User: The target is the HicB family antitoxin from Solobacterium moorei.

Target sequence: MEVSFMLSVYPACFFIENEGYSVIFPDLNYLATEGETLSDALNNATECLASYLYKPLPDQIINPPSKLADVSLEKVAKKINSSVEAGSFVKLVSVDAEQYAKKYF

Starting minibinder: KSERKKILEKILEKLQKMDVERLARIAEAVADIDVDDEEFIESVAKAVFNDGDVDADDDFRFSGRKSFRRAFSFLHRLFRLFRIAL

Folding the sequences together gives this model.
Amino acid sequence: MEVSFMLSVYPACFFIENEGYSVIFPDLNYLATEGETLSDALNNATECLASYLYKPLPDQIINPPSKLADVSLEKVAKKINSSVEAGSFVKLVSVDAEQYAKKYF
Amino acid sequence: KSERKKILEKILEKLQKMDVERLARIAEAVADIDVDDEEFIESVAKAVFNDGDVDADDDFRFSGRKSFRRAFSFLHRLFRLFRIAL
């Protein structure tokens, strides 16, 4: 009926950890999540992004997404006083926050 | 109406105005609160609203019990709790 398809796409840094991954969205005020496996981290990143973007609070920081190529793992890690382990990567994460919320919130 | 939702909304509004360095300090402070959502919410609230009363900066006493980056996941936990409190 009046269906809105608003796919939001943001780059996220997936940092290798001793047991799993940490995930940070540099454009969204360092919004972060984690997972014990790559699959968990990817699923949690989707939920995290939806949770953040759905009906945002007044003055919530939602910068335009950076281009994937412009995101530096090293710069993001340095900002939070940490380093980059081998195998870490940047990936685009997408979600339609309204559709996600209707199903899960 | 949910009192948890109102408290979370106030916390999140305050957090939106904080820079990444401040967020990192809060992440470290609550890193080991794994299970109890009420203890977690209370500790975040203390870090957000009363930190200046005890000393604005908690960085003078860092502990690496959890990976520093993984501790930032407290943000996902807060937003998720906010959404399900509706």
């Amino acid at each position: 009926m009046e269906v809105s398809f608003m796919l939001s796409v943001y780059p996220a840094c997936f940092f290798i950890e001793n047991e799993g991954y940490s995930v940070i969205f540099p454009d969204l005020n360092y919004l972060a999540t984690e997972g014990e496996t790559l699959s968990d981290a990817l699923n949690n990143a989707t939920e995290c992004l939806a949770s953040y973007l759905y009906k945002p609070l007044p003055d919530q920081i939602i910068n335009p997404p950076s281009k994937l190529a412009d995101v530096s793992l090293e710069k993001v890690a340095k900002k939070i006083n940490s380093s980059v382990e081998a195998g870490s990567f940047v990936k685009l994460v997408s979600v339609d926050a309204e559709q996600y919320a209707k199903k899960y919130f | 109406k949910s009192e948890r939702k109102k408290i979370l909304e106030k916390i999140l509004e305050k957090l939106q105005k904080m820079d990444v360095e401040r967020l990192a300090r809060i992440a470290e402070a609550v890193a080991d609160i794994d299970v109890d959502d009420e203890e977690f919410i209370e500790s975040v609230a203390k870090a957000v609203f009363n930190d200046g009363d005890v000393d604005a900066d908690d960085d003078f006493r860092f502990s690496g019990r959890k990976s520093f980056r993984r501790a930032f996941s407290f943000l996902h936990r807060l937003f998720r709790l906010f959404r399900i409190a509706l």

All structures and outcomes here are computed predictions about the interface, not measurements.

The first mutant is E13Q with R83F. Binder E13 grazes target L57, while R83 hydrogen-bonds to the backbone of target S51 and Y54 and touches F105. Is it predicted to bind more tightly than the start?

Advisor: No, less tightly, so the start remains the current lead. F83 adds contact with target Y100 and A101 but cannot make those hydrogen bonds, the likely cost. Q13 still grazes L57, and binder R69 loses some hydrogen bonding.

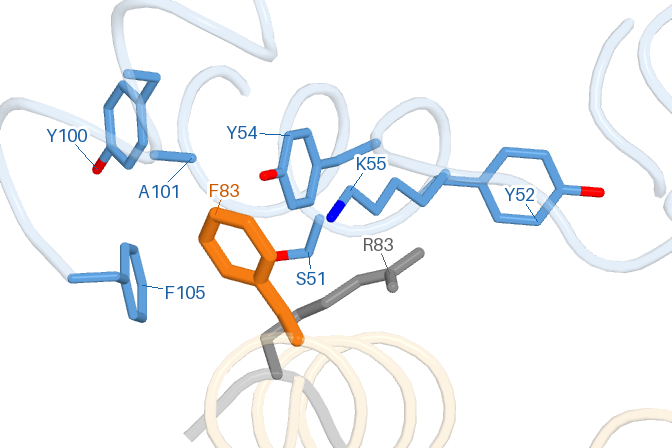
R83F near target S51, Y54 and F105, with the old side chain gray, the new one orange and target residues blue. Here and below, any dashes link polar atoms that lie close in one sampled model; some don't hold up in repeat predictions, and the text doesn't count them.

User: Binder F68 touches target I80, and H76 sits against target N44 and C48, hydrogen-bonding to A32, T33 and E47. How do F68V and H76Y affect the thermodynamic favourability of binding?

Advisor: It is predicted to drop sharply. No reliable binding arrangement emerges. Tyrosine may not fit histidine's polar site, though the mutations cannot be separated.

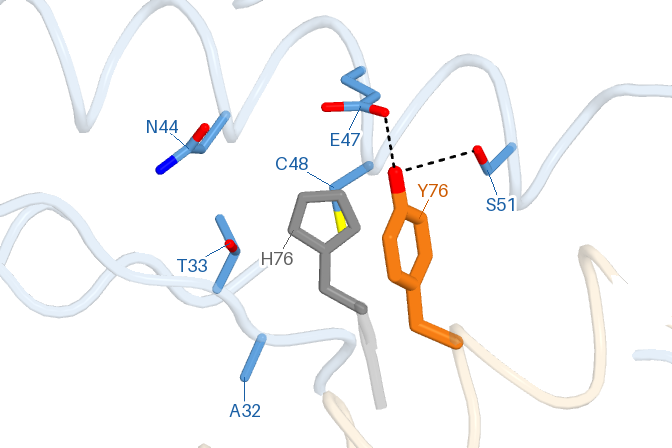
H76Y among target T33, N44, E47 and C48.

User: Binder E3 and L86 have no lasting target contacts. What do E3K and L86Q do to affinity?

Advisor: They raise predicted affinity, and this mutant becomes the current lead. K3 makes no persistent contact and Q86 only brushes target Y54 and K55, so the contacts do not explain the gain.

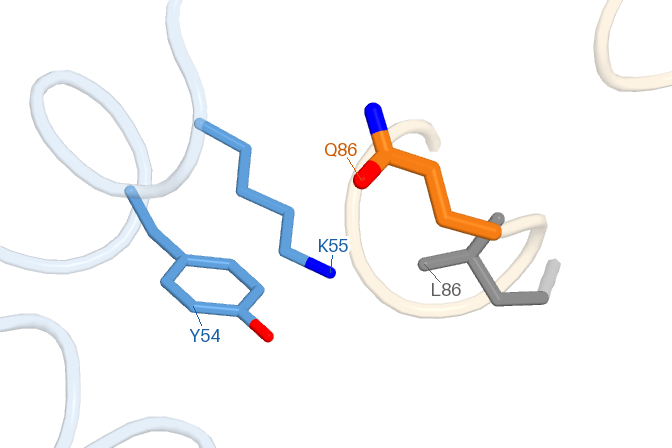
L86Q beside target Y54 and K55.

User: Binder R69 forms salt bridges with target E17 and E85 and hydrogen bonds with I16, S22, S82 and S83. Binder R70 pairs with target E34 and bonds to E19's backbone. Does the R69H, R70V mutant bind more tightly than the current lead?

Advisor: No, it is predicted to bind far less tightly, and its placement is uncertain. Removing both positive charges probably leaves this acidic patch without partners.

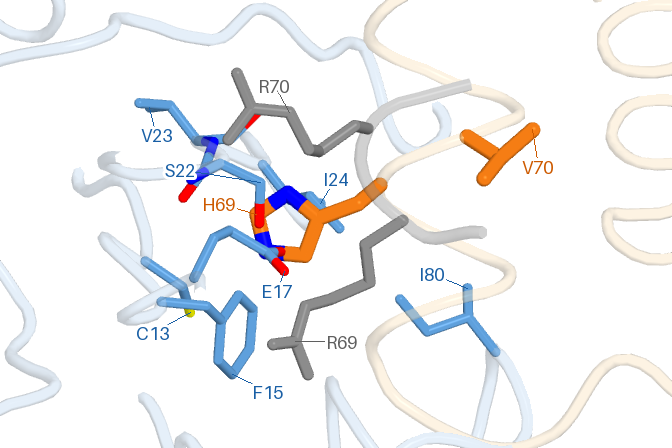
R69H and R70V overlaid on the earlier pose, near target F15, E17 and S22.

User: Binder S73 hydrogen-bonds to target E34, near R69's network. How do R69A and S73Y affect the favourability of binding?

Advisor: Computed favourability falls steeply. A69 touches only target I24, and Y73 only target T33. Losing the polar bonds at either position could be responsible.

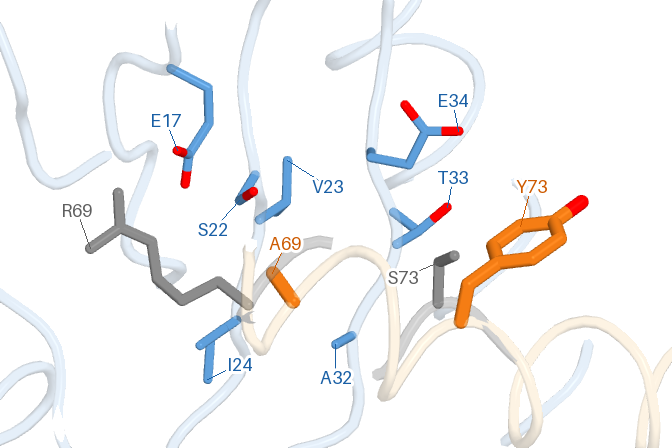
R69A and S73Y with target E17, I24, T33 and E34.

User: Binder L15 skims target N29, and G64 lies in a loop without stable target contact. What do L15F and G64L do to affinity?

Advisor: They greatly lower predicted affinity, leaving no dependable model of the complex. The old contacts offer little explanation, but the larger side chains may disturb the binder's own fold or loop shape.

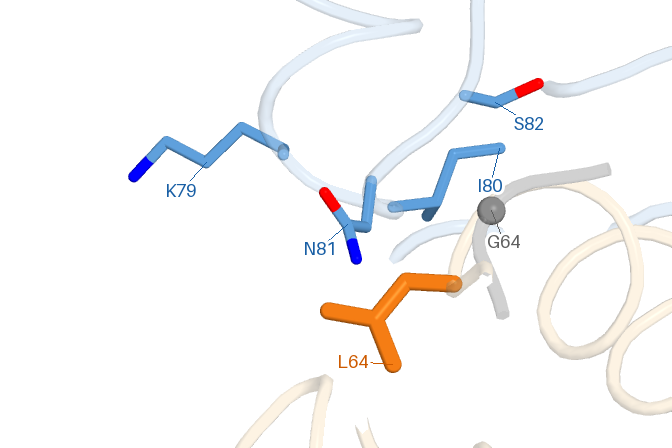
G64L overlaid on the earlier pose, near target I80, N81 and S82.

User: Binder loop residue K66 has no regular target partner, while H76 bonds to target T33 and E47. Does K66S with H76Y bind more tightly?

Advisor: No, modelled binding is much weaker, with no clear placement. H76Y has now fared badly alongside different mutations, which points to the loss of histidine.

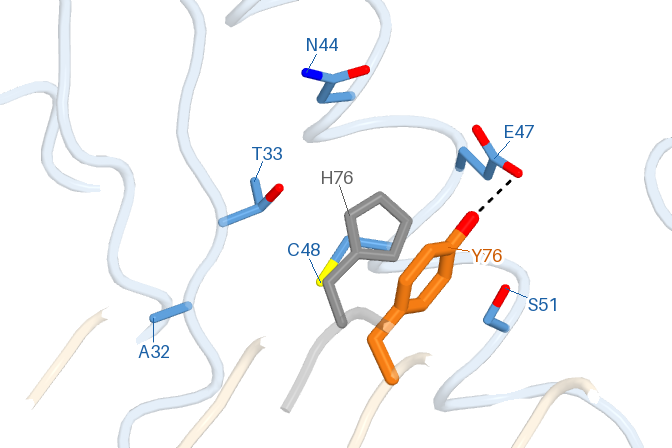
H76Y surrounded by target T33, E47, C48 and S51.

User: Binder R65, beside G64 in the loop, lightly contacts target N81, S82 and S83, and R69 pairs with target E17 and E85. How does favourability respond to G64S, R65L and R69E?

Advisor: It goes far down in the prediction, and the new contacts are uncertain. Glutamate cannot replace arginine's bonds and would probably repel the target's glutamates, though the loop mutations may contribute.

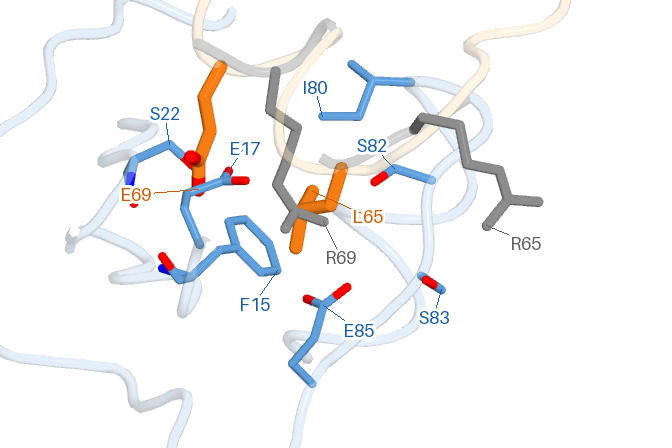
R69E and R65L overlaid on the earlier pose, near target E17, S82 and E85.

User: Binder S73 bonds to target E34, L75 rests on target L31, and R80 forms a salt bridge with target E47. What do S73A, L75F and R80K do to affinity?

Advisor: Expected affinity drops a long way. K80 keeps the salt bridge, but A73 loses the hydrogen bond and F75 only skims target L31 and A32. The missing hydroxyl or a poorly fitting ring seems the likeliest cause.

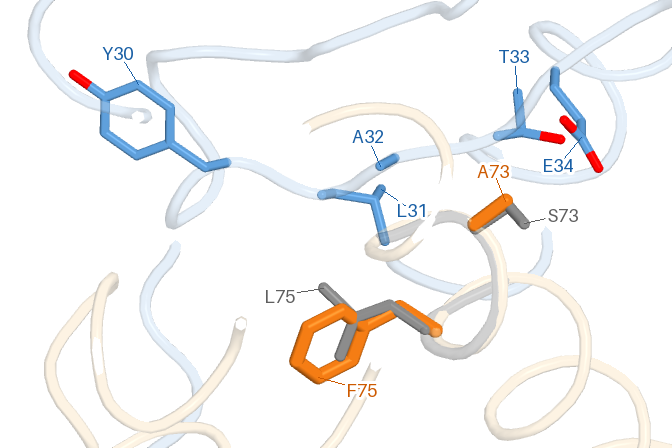
S73A and L75F along target L31, A32, T33 and E34.

User: K66S and R69I replace the binder's unpaired loop lysine and the arginine bridging target E17 and E85. Is binding tighter?

Advisor: No, it is predicted to be far weaker. S66 remains unengaged, and I69 merely rests against target E17. This suggests that hydrophobic bulk cannot substitute for arginine's charge and hydrogen bonds.

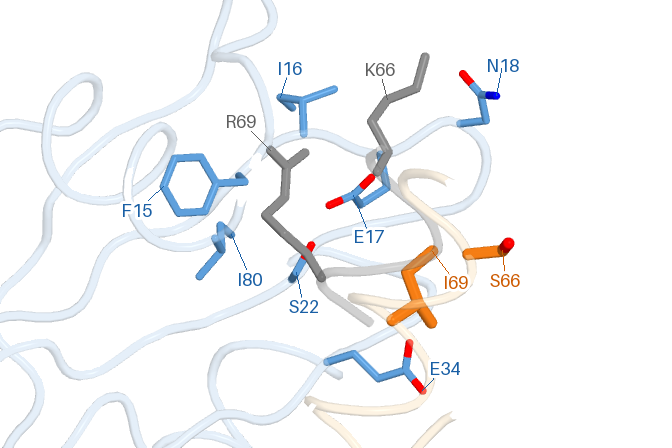
R69I and K66S with target F15, E17, S22 and E34.

User: Binder L23 grazes target N29, G64 has no firm contact, and R70 bonds to target E19 and E34. How do L23N, G64N and R70K affect favourability?

Advisor: Predicted favourability falls greatly, with no trustworthy arrangement to inspect. Lysine keeps the charge but may miss arginine's bonding geometry. Losing the leucine or glycine could also unsettle the binder itself.

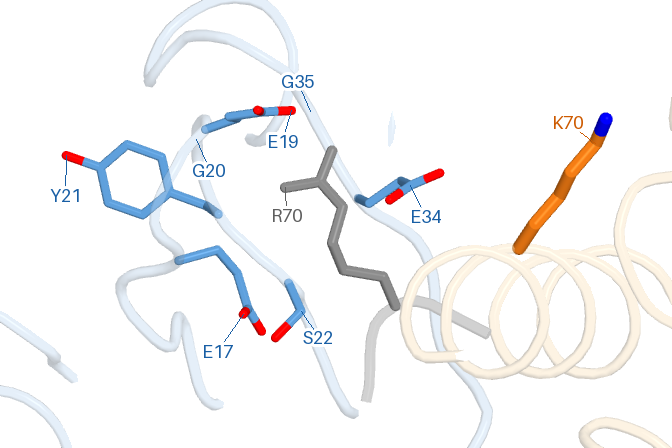
R70K overlaid on the earlier pose, near target E17, E19 and E34.

User: What happens to affinity with K66L and H76Q, replacing the binder's unpaired lysine and the histidine bonded to target T33 and E47?

Advisor: Computed affinity is much lower, and the binder's position is unresolved. Glutamine can hydrogen-bond too, so the site may need the shape of histidine's ring as well, although K66L is not ruled out.

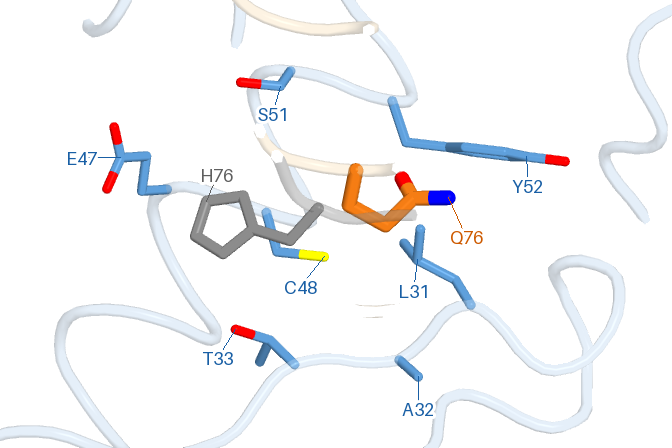
H76Q near target A32, T33, E47 and C48.

User: Binder S73 bonds to target E34, H76 bonds to target T33 and E47, and F82 leans on target L57. Does the S73R, H76I, F82M mutant bind more tightly?

Advisor: No, far less tightly by prediction, and it cannot be placed reliably. Isoleucine lacks histidine's polar ring and arginine may crowd serine's spot, but no single mutation can be blamed.

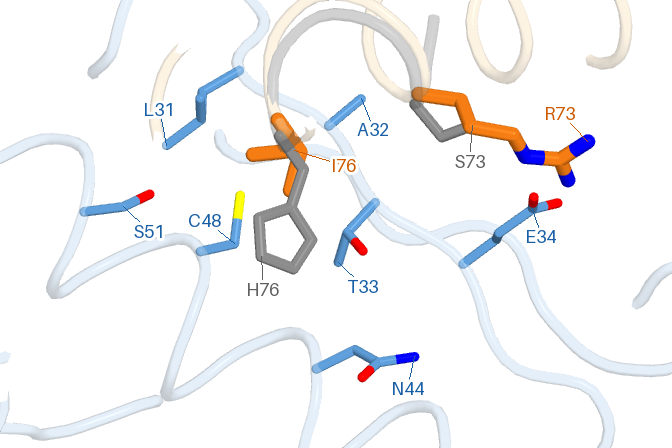
H76I and S73R overlaid on the earlier pose, near target T33, E34 and N44.

User: Binder E9 makes only glancing contact with target L57, V20 with target K79 and I80, and F68 with target I80. How do E9F, V20L and F68K affect favourability?

Advisor: It is predicted to go up, and this mutant, retaining E3K and L86Q, becomes the current lead. F9 lies against target L57 and P58, L20 against target Y30 and K79, and K68 against target N81. Fuller hydrophobic contact at binder positions 9 and 20 plausibly helps, and binder K66 gains a salt bridge to target E34. The credit belongs to the combination.

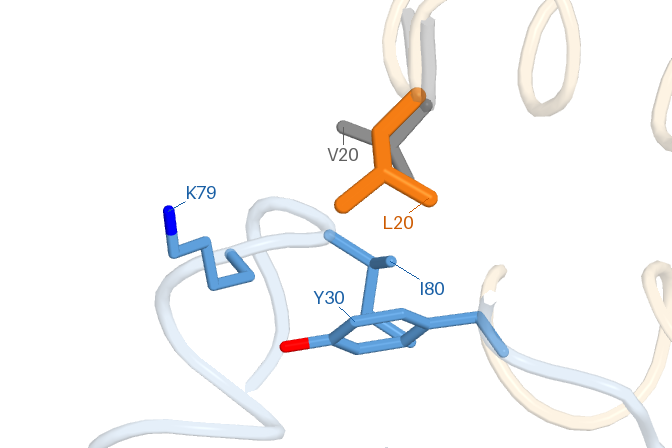
V20L beside target Y30, K79 and I80.

User: Binder R69 still pairs with target E17 and E85, and F72 covers target I80. What do R69E and F72G do to affinity?

Advisor: They sharply lower modelled affinity. E69 keeps a hydrogen bond to target S22 but puts negative charge beside target E17. G72 gains a backbone hydrogen bond to target A32 while giving up I80, and binder K66 loses its salt bridge. Repulsion and lost packing probably both hurt.

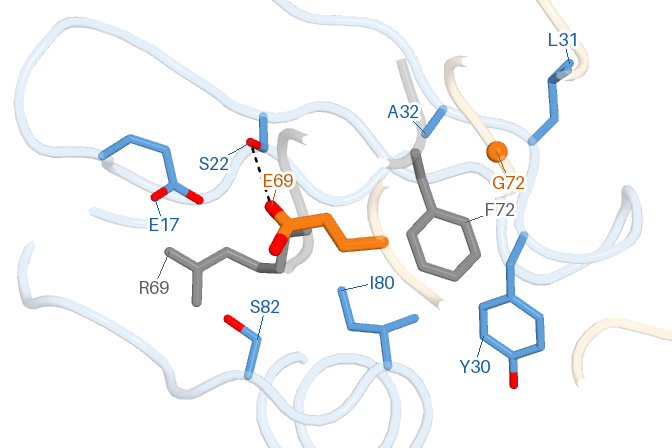
R69E and F72G with target E17, S22, A32 and I80.

User: Binder R70 bonds to target E19 and E34, and F79 nestles among target L31, S51 and Y52. Does R70K with F79D bind more tightly than the current lead?

Advisor: No, predicted binding is far weaker. The binder shifts, K70 has no persistent target contact, and D79 trades the ring's packing for a hydrogen bond to target S51. Binder L12 and L20 also lose target L57 and Y30, respectively. A charge probably suits this largely hydrophobic patch poorly, and lysine again may not replace arginine.

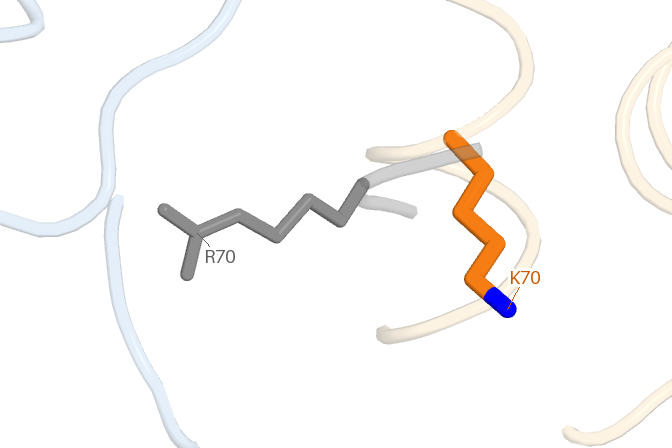
R70K, with the old binder overlaid on the new pose and no target residue close enough to draw.

User: Which design comes out best overall?

Advisor: The one carrying E3K, E9F, V20L, F68K and L86Q. It is predicted to bind far better than the start, with a confidently modelled interface.

Final sequence: KSKRKKILFKILEKLQKMDLERLARIAEAVADIDVDDEEFIESVAKAVFNDGDVDADDDFRFSGRKSKRRAFSFLHRLFRLFRIAQ

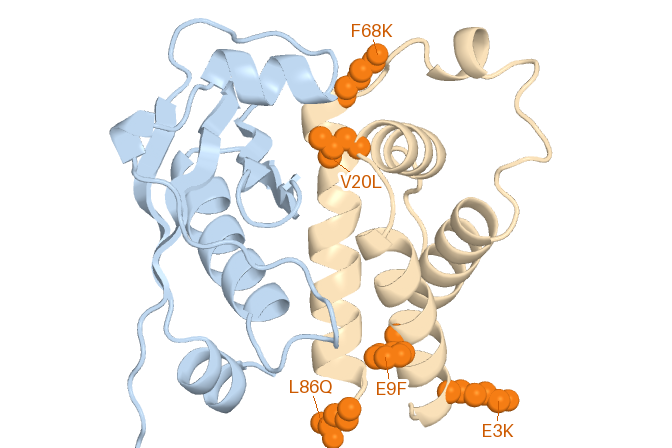
The whole final complex, with the target pale blue, the binder pale orange and side chains that differ from the start as orange spheres.

User: What does this target want from a binder?

Advisor: The predictions favor a binder helix presenting R69 to target E17 and E85, R70 and a small hydrogen-bonding S73 to target E34, and H76 to target T33 and E47. Further along, binder R83 supplies hydrogen bonds to the target backbone around S51 and Y54.

Around these, they favor hydrophobic side chains: binder F72 on target I80, binder L75 and F79 around target L31, binder F9, L12 and F82 on target L57, and binder L20 against target Y30. The gains come from changing positions with little or no target contact.

They disfavor replacing binder R69, R70 or H76, even with similar residues, trading hydrogen bonds for bulk, and placing acids at binder positions 69 or 79. Replacing the binder's loop glycine G64 also looks risky. Because every mutant combines mutations, these preferences for individual positions remain inferences.